# Mutating a nanobody against a Deinococcus core-binding domain protein

The target is a core-binding (CB) domain-containing protein from Deinococcus, and the sequence used here may be just one domain of it. The site is a helical surface that mixes hydrophobic side chains with acidic and basic ones. The binder is a 114-residue nanobody (VHH).

Target sequence: MELDVLENMHLRVLRRENRLPETIRFYEQSYRELRNYFGPEHPKLMDLNKVTRMDLYGVMEKMEDRGCTPGGIAAVMRKLRACFNWAAEREL

Starting nanobody: QVQLVESGGGLVQAEGSLRLSCLVSGDFDDVYVLGWYRQAPGKQREFVARINGFDSIEYADSVRGRFTISKDNSKKTLYLQMGSLQPEDTAVYYCRLLSGRDYWGQGTQVTVSS

All structures and outcomes here come from structure prediction, and no binding has been measured. Residues are numbered sequentially along each chain, not by an antibody scheme.

In the starting model, the nanobody's CDR1 and CDR2 gather around target Tyr57, while CDR3 reaches target Met60, Pro70, Ala74 and Arg78. Each candidate is built from, and compared with, the best design up to that point, which I call the working design.

## F54L, G100Y and D102H

These mutations are predicted to improve binding by a wide margin. In CDR3, Gly100 offers only a backbone hydrogen bond to target Arg78. Tyr100 keeps that bond and packs against target Met77, Arg78 and Arg81, plausibly because a flat ring sits well against methionine and the long stems of arginines. His102 rests on target Pro70, which Asp102 only grazes. In CDR2, Leu54 keeps the contacts of Phe54 with target Met54 and Tyr57 but loses Arg53.

Elsewhere, binder Val33 gains packing on target Tyr57, framework Tyr37 hydrogen bonds to target Glu64, and binder Arg50 packs on target Glu61. Binder Asp30 loses its salt bridge to target Arg81, and binder Val31 leaves target Leu56. The credit can't be split among the mutations, and all three enter the working design.

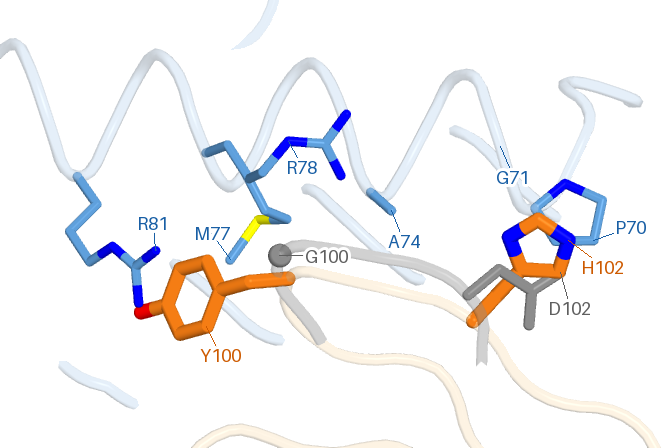
G100Y and D102H near target Pro70, Met77, Arg78 and Arg81, with old side chains in gray, new ones in orange and target residues in blue. Throughout, dashed lines are the polar contacts of just the one model drawn; a bond that most other predictions lack is treated as absent in the text.

## G53L

Leucine at this CDR2 position is predicted to impair binding severely. Gly53 makes a backbone hydrogen bond to target Tyr57, and the mutant has no reliable placement on the target. Glycine may allow a backbone shape or close approach that leucine can't manage, so it stays.

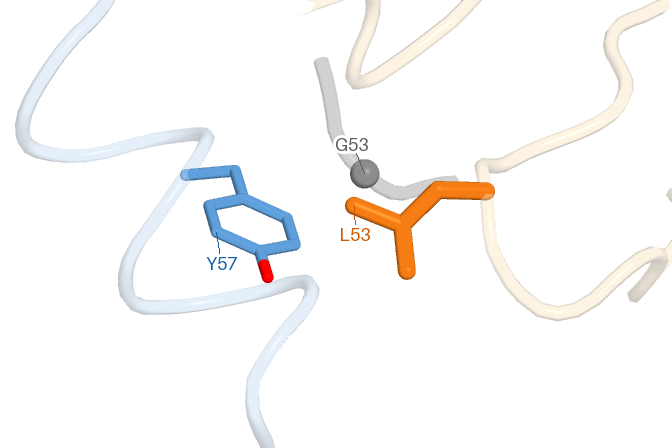
G53L beside target Tyr57.

## V33I, G53Y and L98I

This candidate is predicted to impair binding badly, and its pose is uncertain. In the working design, Val33 in CDR1 packs on target Tyr57 and Met60, and Leu98 in CDR3 covers target Met60, Pro70, Ile73 and Ala74. Both isoleucines preserve hydrophobic character while changing shape. Since Gly53 is again replaced by something bulky, that mutation alone could explain the result. None is kept.

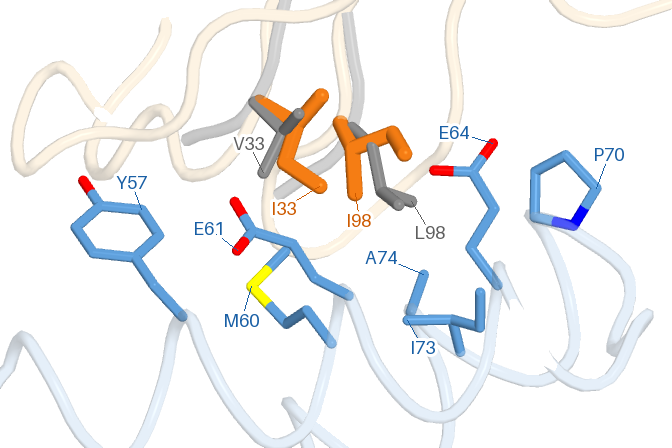
L98I and V33I overlaid on the working design's pose, near target Tyr57, Met60, Pro70 and Ile73.

## Y32R, R50Y and S99G

Together, these are predicted to impair binding sharply, leaving no trustworthy complex. Arg50 in CDR2 forms salt bridges with target Glu64 and Asp65, which a neutral tyrosine cannot reproduce. That is a reasonable suspect, but Tyr32 in CDR1, with its backbone hydrogen bond to target Tyr57, also changes, and glycine at 99 may loosen CDR3. The set is dropped.

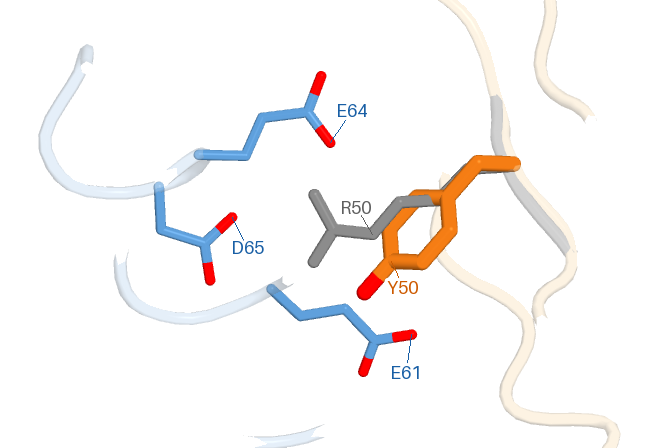
R50Y overlaid on the working design's pose, facing target Glu61, Glu64 and Asp65.

## S99F

On its own, S99F is predicted to impair binding greatly. Ser99 in CDR3 only brushes target Met60, Ala74 and Met77, so it might look like a place to add hydrophobic bulk. Yet the model can't dock the phenylalanine version with confidence. The ring may not fit, or it may distort the loop. Serine remains.

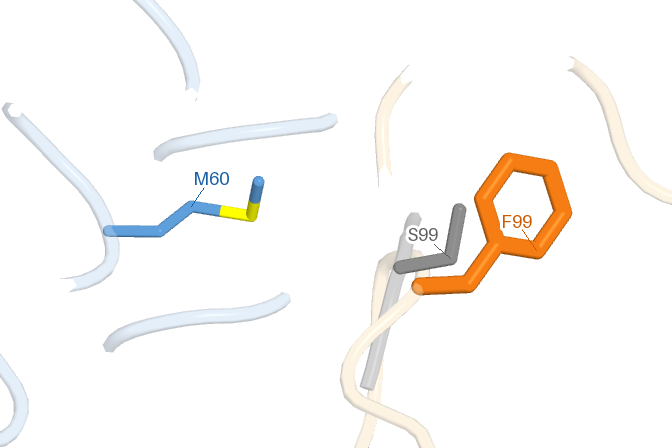
S99F next to target Met60.

## Y32F, N52T and R96H

The prediction is that this trio strongly impairs binding, with no dependable pose. Asn52 in CDR2 packs on target Tyr57 and hydrogen bonds to Glu61, while Arg96 in CDR3 forms a salt bridge with target Glu64 and packs on Pro70. Threonine and histidine have shorter reach than the residues they replace, and Phe32 lacks the tyrosine hydroxyl. Any of these could matter, and none carries forward.

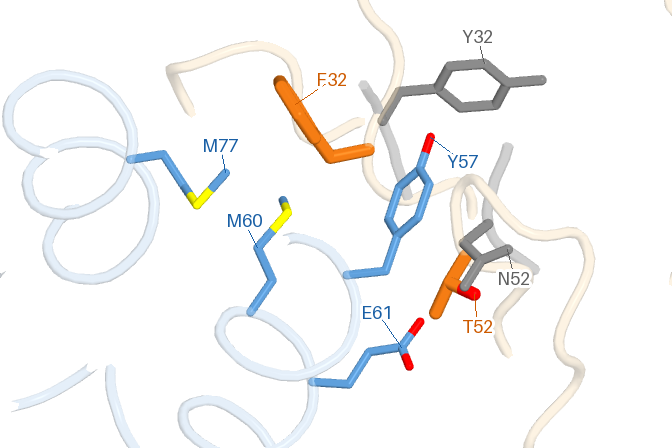
Y32F and N52T overlaid on the working design's pose, around target Tyr57, Met60 and Glu61.

## L98V, Y100G and H102D

Shortening residue 98 while restoring the original 100 and 102 is predicted to impair binding heavily. Val98 touches only target Ala74, giving up Met60, Pro70 and Ile73. Gly100 retains the backbone hydrogen bond to target Arg78 but none of the ring's packing, and Asp102 barely reaches target Pro70.

Binder Val33 also leaves target Tyr57 and Met60, and binder Tyr37 loses its bond to target Glu64. The salt bridge from binder Asp30 to target Arg81 returns, as does the contact between binder Val31 and target Leu56, but these evidently don't compensate. This suggests that CDR3 packing helps seat the rest of the nanobody. The working design is unchanged.

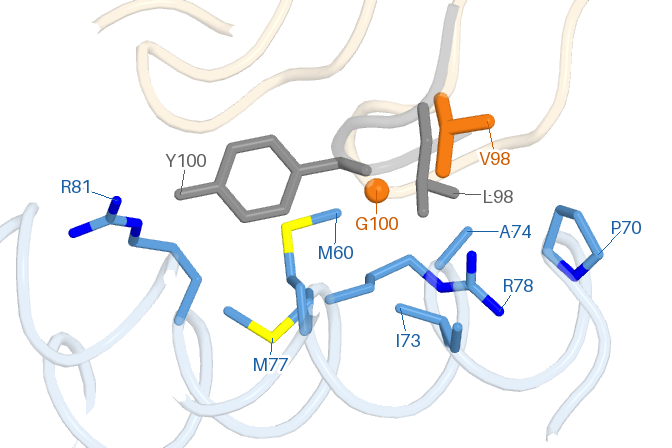
Y100G and L98V with target Met60, Pro70, Ile73, Met77, Arg78 and Arg81.

## Y100R

Arginine here is predicted to impair binding drastically, and no convincing pose emerges. The mutation removes the ring lying against target Met77, Arg78 and Arg81 and puts a positive charge where two target arginines already sit. Lost packing and repulsion are both plausible causes. Tyr100 is retained.

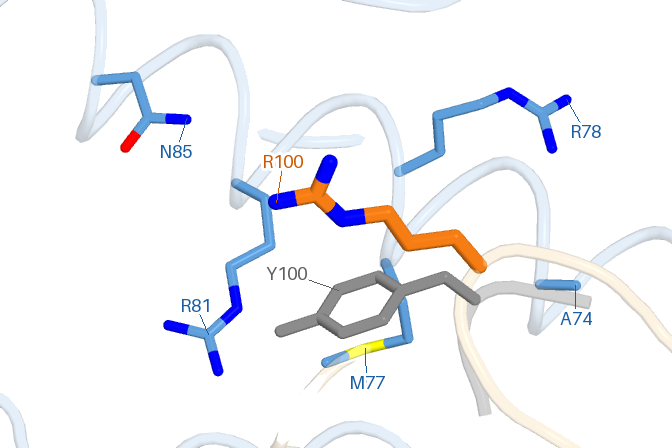
Y100R near target Met77, Arg78 and Arg81.

## D30K, R96N and S99N

This combination is predicted to impair binding severely, with the nanobody's position left unresolved. Asp30 in CDR1 pairs with target Arg53, and lysine reverses its charge. Asn96 can't maintain the salt bridge to target Glu64, while Asn99 enlarges a residue that makes little contact. The electrostatics look worse at two places, though neither is isolated. All three are discarded.

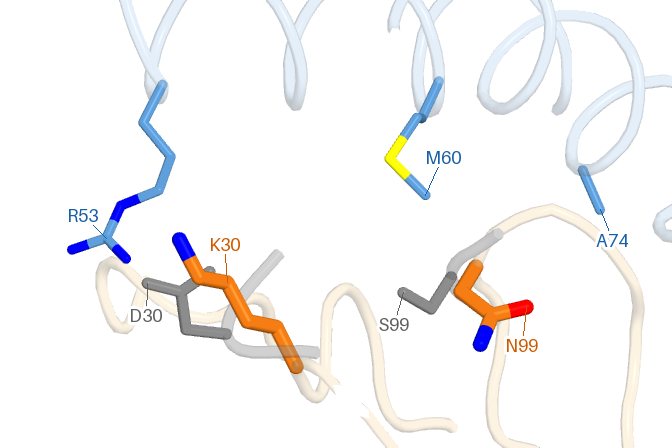
S99N and D30K overlaid on the working design's pose, with target Arg53, Met60 and Ala74.

## D30P, G53S and Y100G

Here the mutations are predicted to impair binding by a large amount, and the modelled pose is unreliable. Binder Asp30 and Gly53 both make backbone hydrogen bonds to target Tyr57. Proline constrains the backbone and removes the charge facing target Arg53, while serine may restrict the CDR2 turn. With the Tyr100 ring gone as well, this says little about whether serine alone fits at 53. Nothing is adopted.

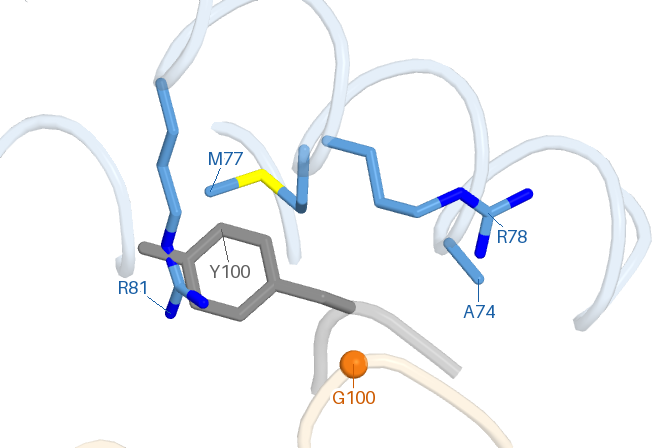
Y100G beside target Ala74, Met77, Arg78 and Arg81.

## R50N, L54M and L98V

These three are predicted to impair binding greatly and yield no credible docking. Asn50 lacks the charge that pairs with target Glu64 and Asp65. Val98 presumably covers less of the patch around target Met60 and Pro70, as it does in its earlier appearance. Methionine at binder position 54 is chemically milder, but its effect can't be separated. The working design stands.

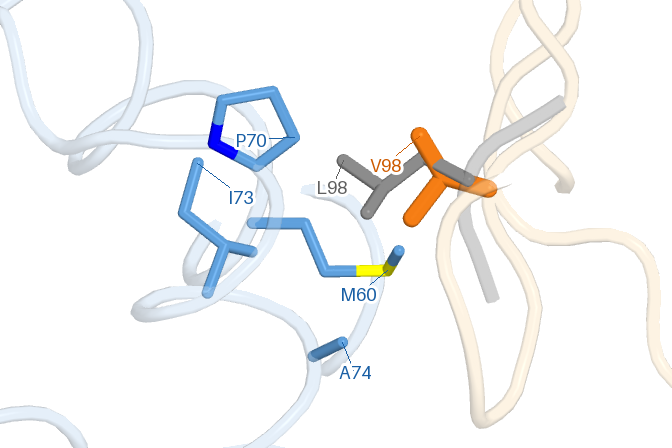
L98V overlaid on the working design's pose, against target Met60, Pro70, Ile73 and Ala74.

## D30W, Y32L and R101I

Adding these hydrophobic residues is predicted to impair binding sharply, and the model finds no placement it trusts. Arg101 in CDR3 sits near the like charge of target Arg78, so isoleucine could remove some repulsion. Any such benefit is hidden, perhaps because Trp30 forfeits the salt bridge to target Arg53 and Leu32 alters CDR1 next to target Tyr57. The candidate is set aside.

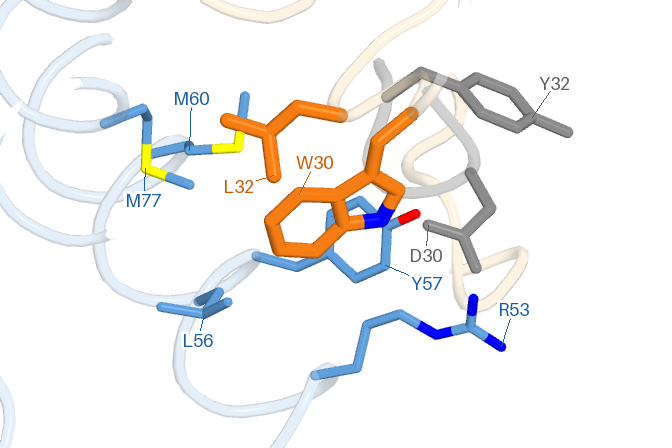
D30W and Y32L overlaid on the working design's pose, near target Arg53, Leu56 and Tyr57.

## L54P

Proline alone is predicted to impair binding badly. Binder Leu54 packs on target Met54 and Tyr57, whereas the mutant has no well-supported pose. Proline offers less reach and restricts the backbone right after Gly53, so it may spoil both the packing and the turn. Leucine stays.

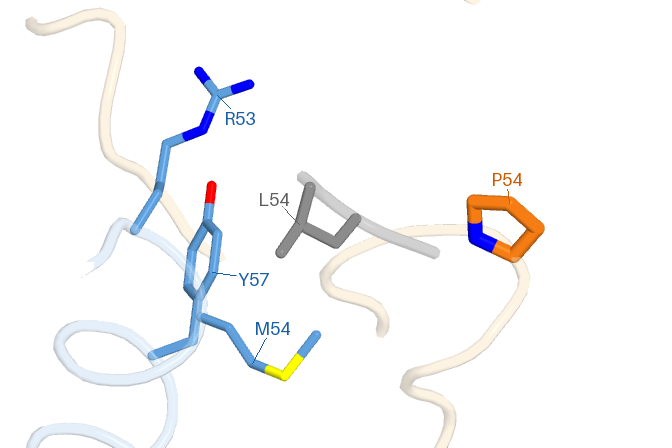
L54P overlaid on the working design's pose, beside target Arg53, Met54 and Tyr57.

## R96H

Taken by itself, R96H is predicted to impair binding strongly, again without a reliable complex. Histidine is shorter than arginine and mostly neutral, so it probably can't both pair with target Glu64 and pack on Pro70. This mutation could therefore account for the earlier result with Y32F and N52T. Arg96 is kept.

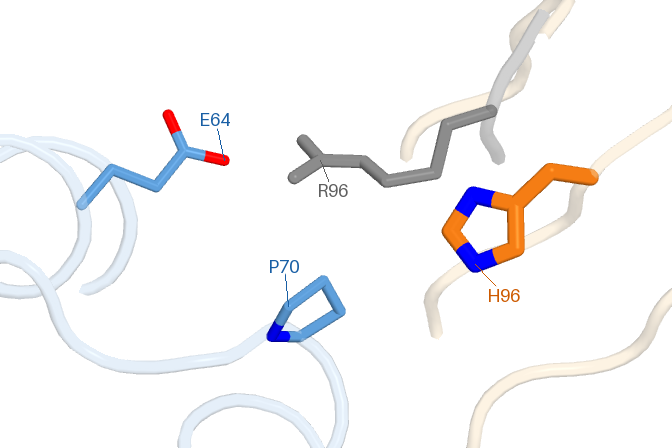
R96H near target Glu64 and Pro70.

## V31L, Y32M and Y100F

The set is predicted to impair binding by a wide margin, and its pose is in doubt. Val31 in CDR1 packs on target Arg53 and Tyr57, and leucine lengthens it. Met32 removes the neighbouring aromatic ring, and Phe100 keeps its ring but loses the hydroxyl. The hydrogen bonds at 32 and 100 involve backbone, so the known contacts don't readily explain the drop. The candidate is not kept.

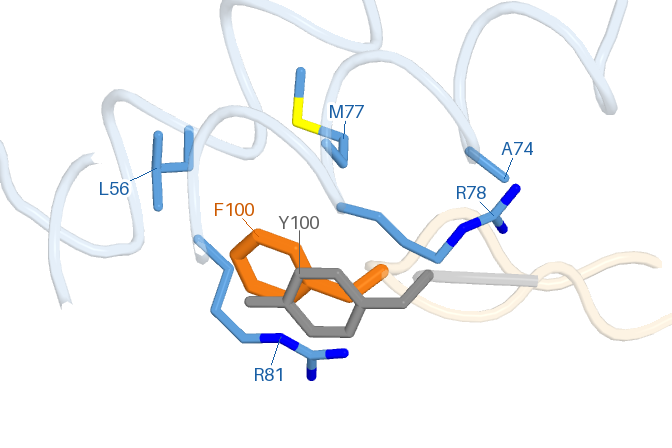
Y100F with target Ala74, Met77, Arg78 and Arg81.

## Y32R, L54R and R96K

This candidate is predicted to impair binding heavily and can't be placed with confidence. Binder Arg54 trades hydrophobic packing on target Met54 and Tyr57 for a charge not far from target Arg53, and Arg32 adds another positive charge by Tyr57. Lys96 preserves the charge facing target Glu64, but in this company we can't tell whether it would serve. None is carried forward.

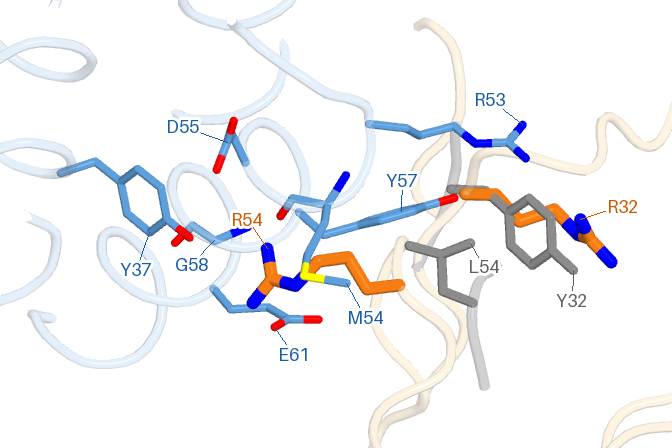
L54R and Y32R overlaid on the working design's pose, around target Arg53, Met54, Tyr57 and Glu61.

## V31L

Alone, V31L is predicted to improve binding. Val31 packs on target Arg53 and Tyr57, while Leu31 keeps Tyr57 and reaches Leu56 and Met60 instead of Arg53. Binder Leu54 now takes up packing on target Arg53. The longer side chain seems to suit this hydrophobic stretch of helix, which also points to Y32M, Y100F or the combination as the earlier problem. Leu31 joins the working design.

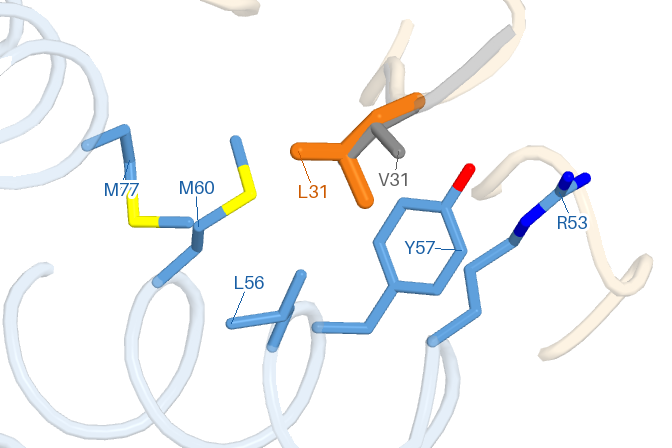
V31L among target Arg53, Leu56, Tyr57 and Met60.

## The resulting design

The best design overall carries V31L, F54L, G100Y and D102H. It is predicted to bind far better than the starting nanobody, and its interface is modelled with confidence.

Final nanobody: QVQLVESGGGLVQAEGSLRLSCLVSGDFDDLYVLGWYRQAPGKQREFVARINGLDSIEYADSVRGRFTISKDNSKKTLYLQMGSLQPEDTAVYYCRLLSYRHYWGQGTQVTVSS

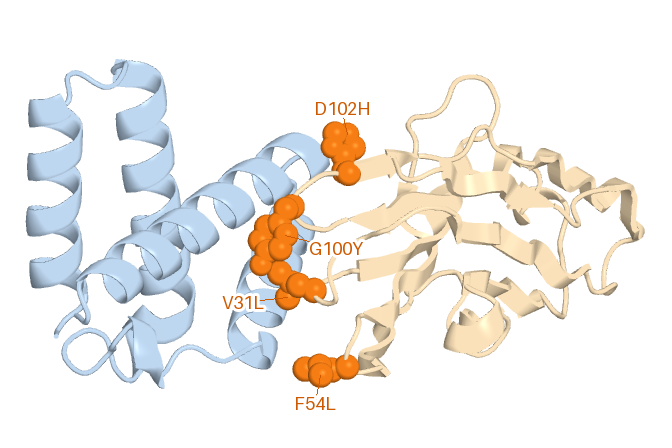
The whole final complex, with the target in pale blue, the nanobody in pale orange and the side chains that differ from the start as orange spheres.

## What this target wants from a binder

The predictions favor close packing around target Tyr57 and Met60. Binder Leu31, Val33 and Leu54 provide hydrophobic cover here, and positions 30, 32 and 53 make backbone hydrogen bonds to Tyr57. In CDR3, they favor a design with leucine at 98 over target Met60, Pro70 and Ile73, tyrosine at 100 against target Met77, Arg78 and Arg81, and histidine at 102 on target Pro70.

The target's acidic group of Glu61, Glu64 and Asp65 appears to want long, positive side chains and hydrogen bond donors, supplied by binder Arg50, Arg96, Asn52 and Tyr37.

The clearest things to avoid, each predicted to be costly on its own, are leucine at binder position 53, proline at 54, histidine at 96, phenylalanine at 99 and arginine at 100. Keeping Asp30, Tyr32 and Arg50 is also the safer reading, although they are only ever changed alongside other residues.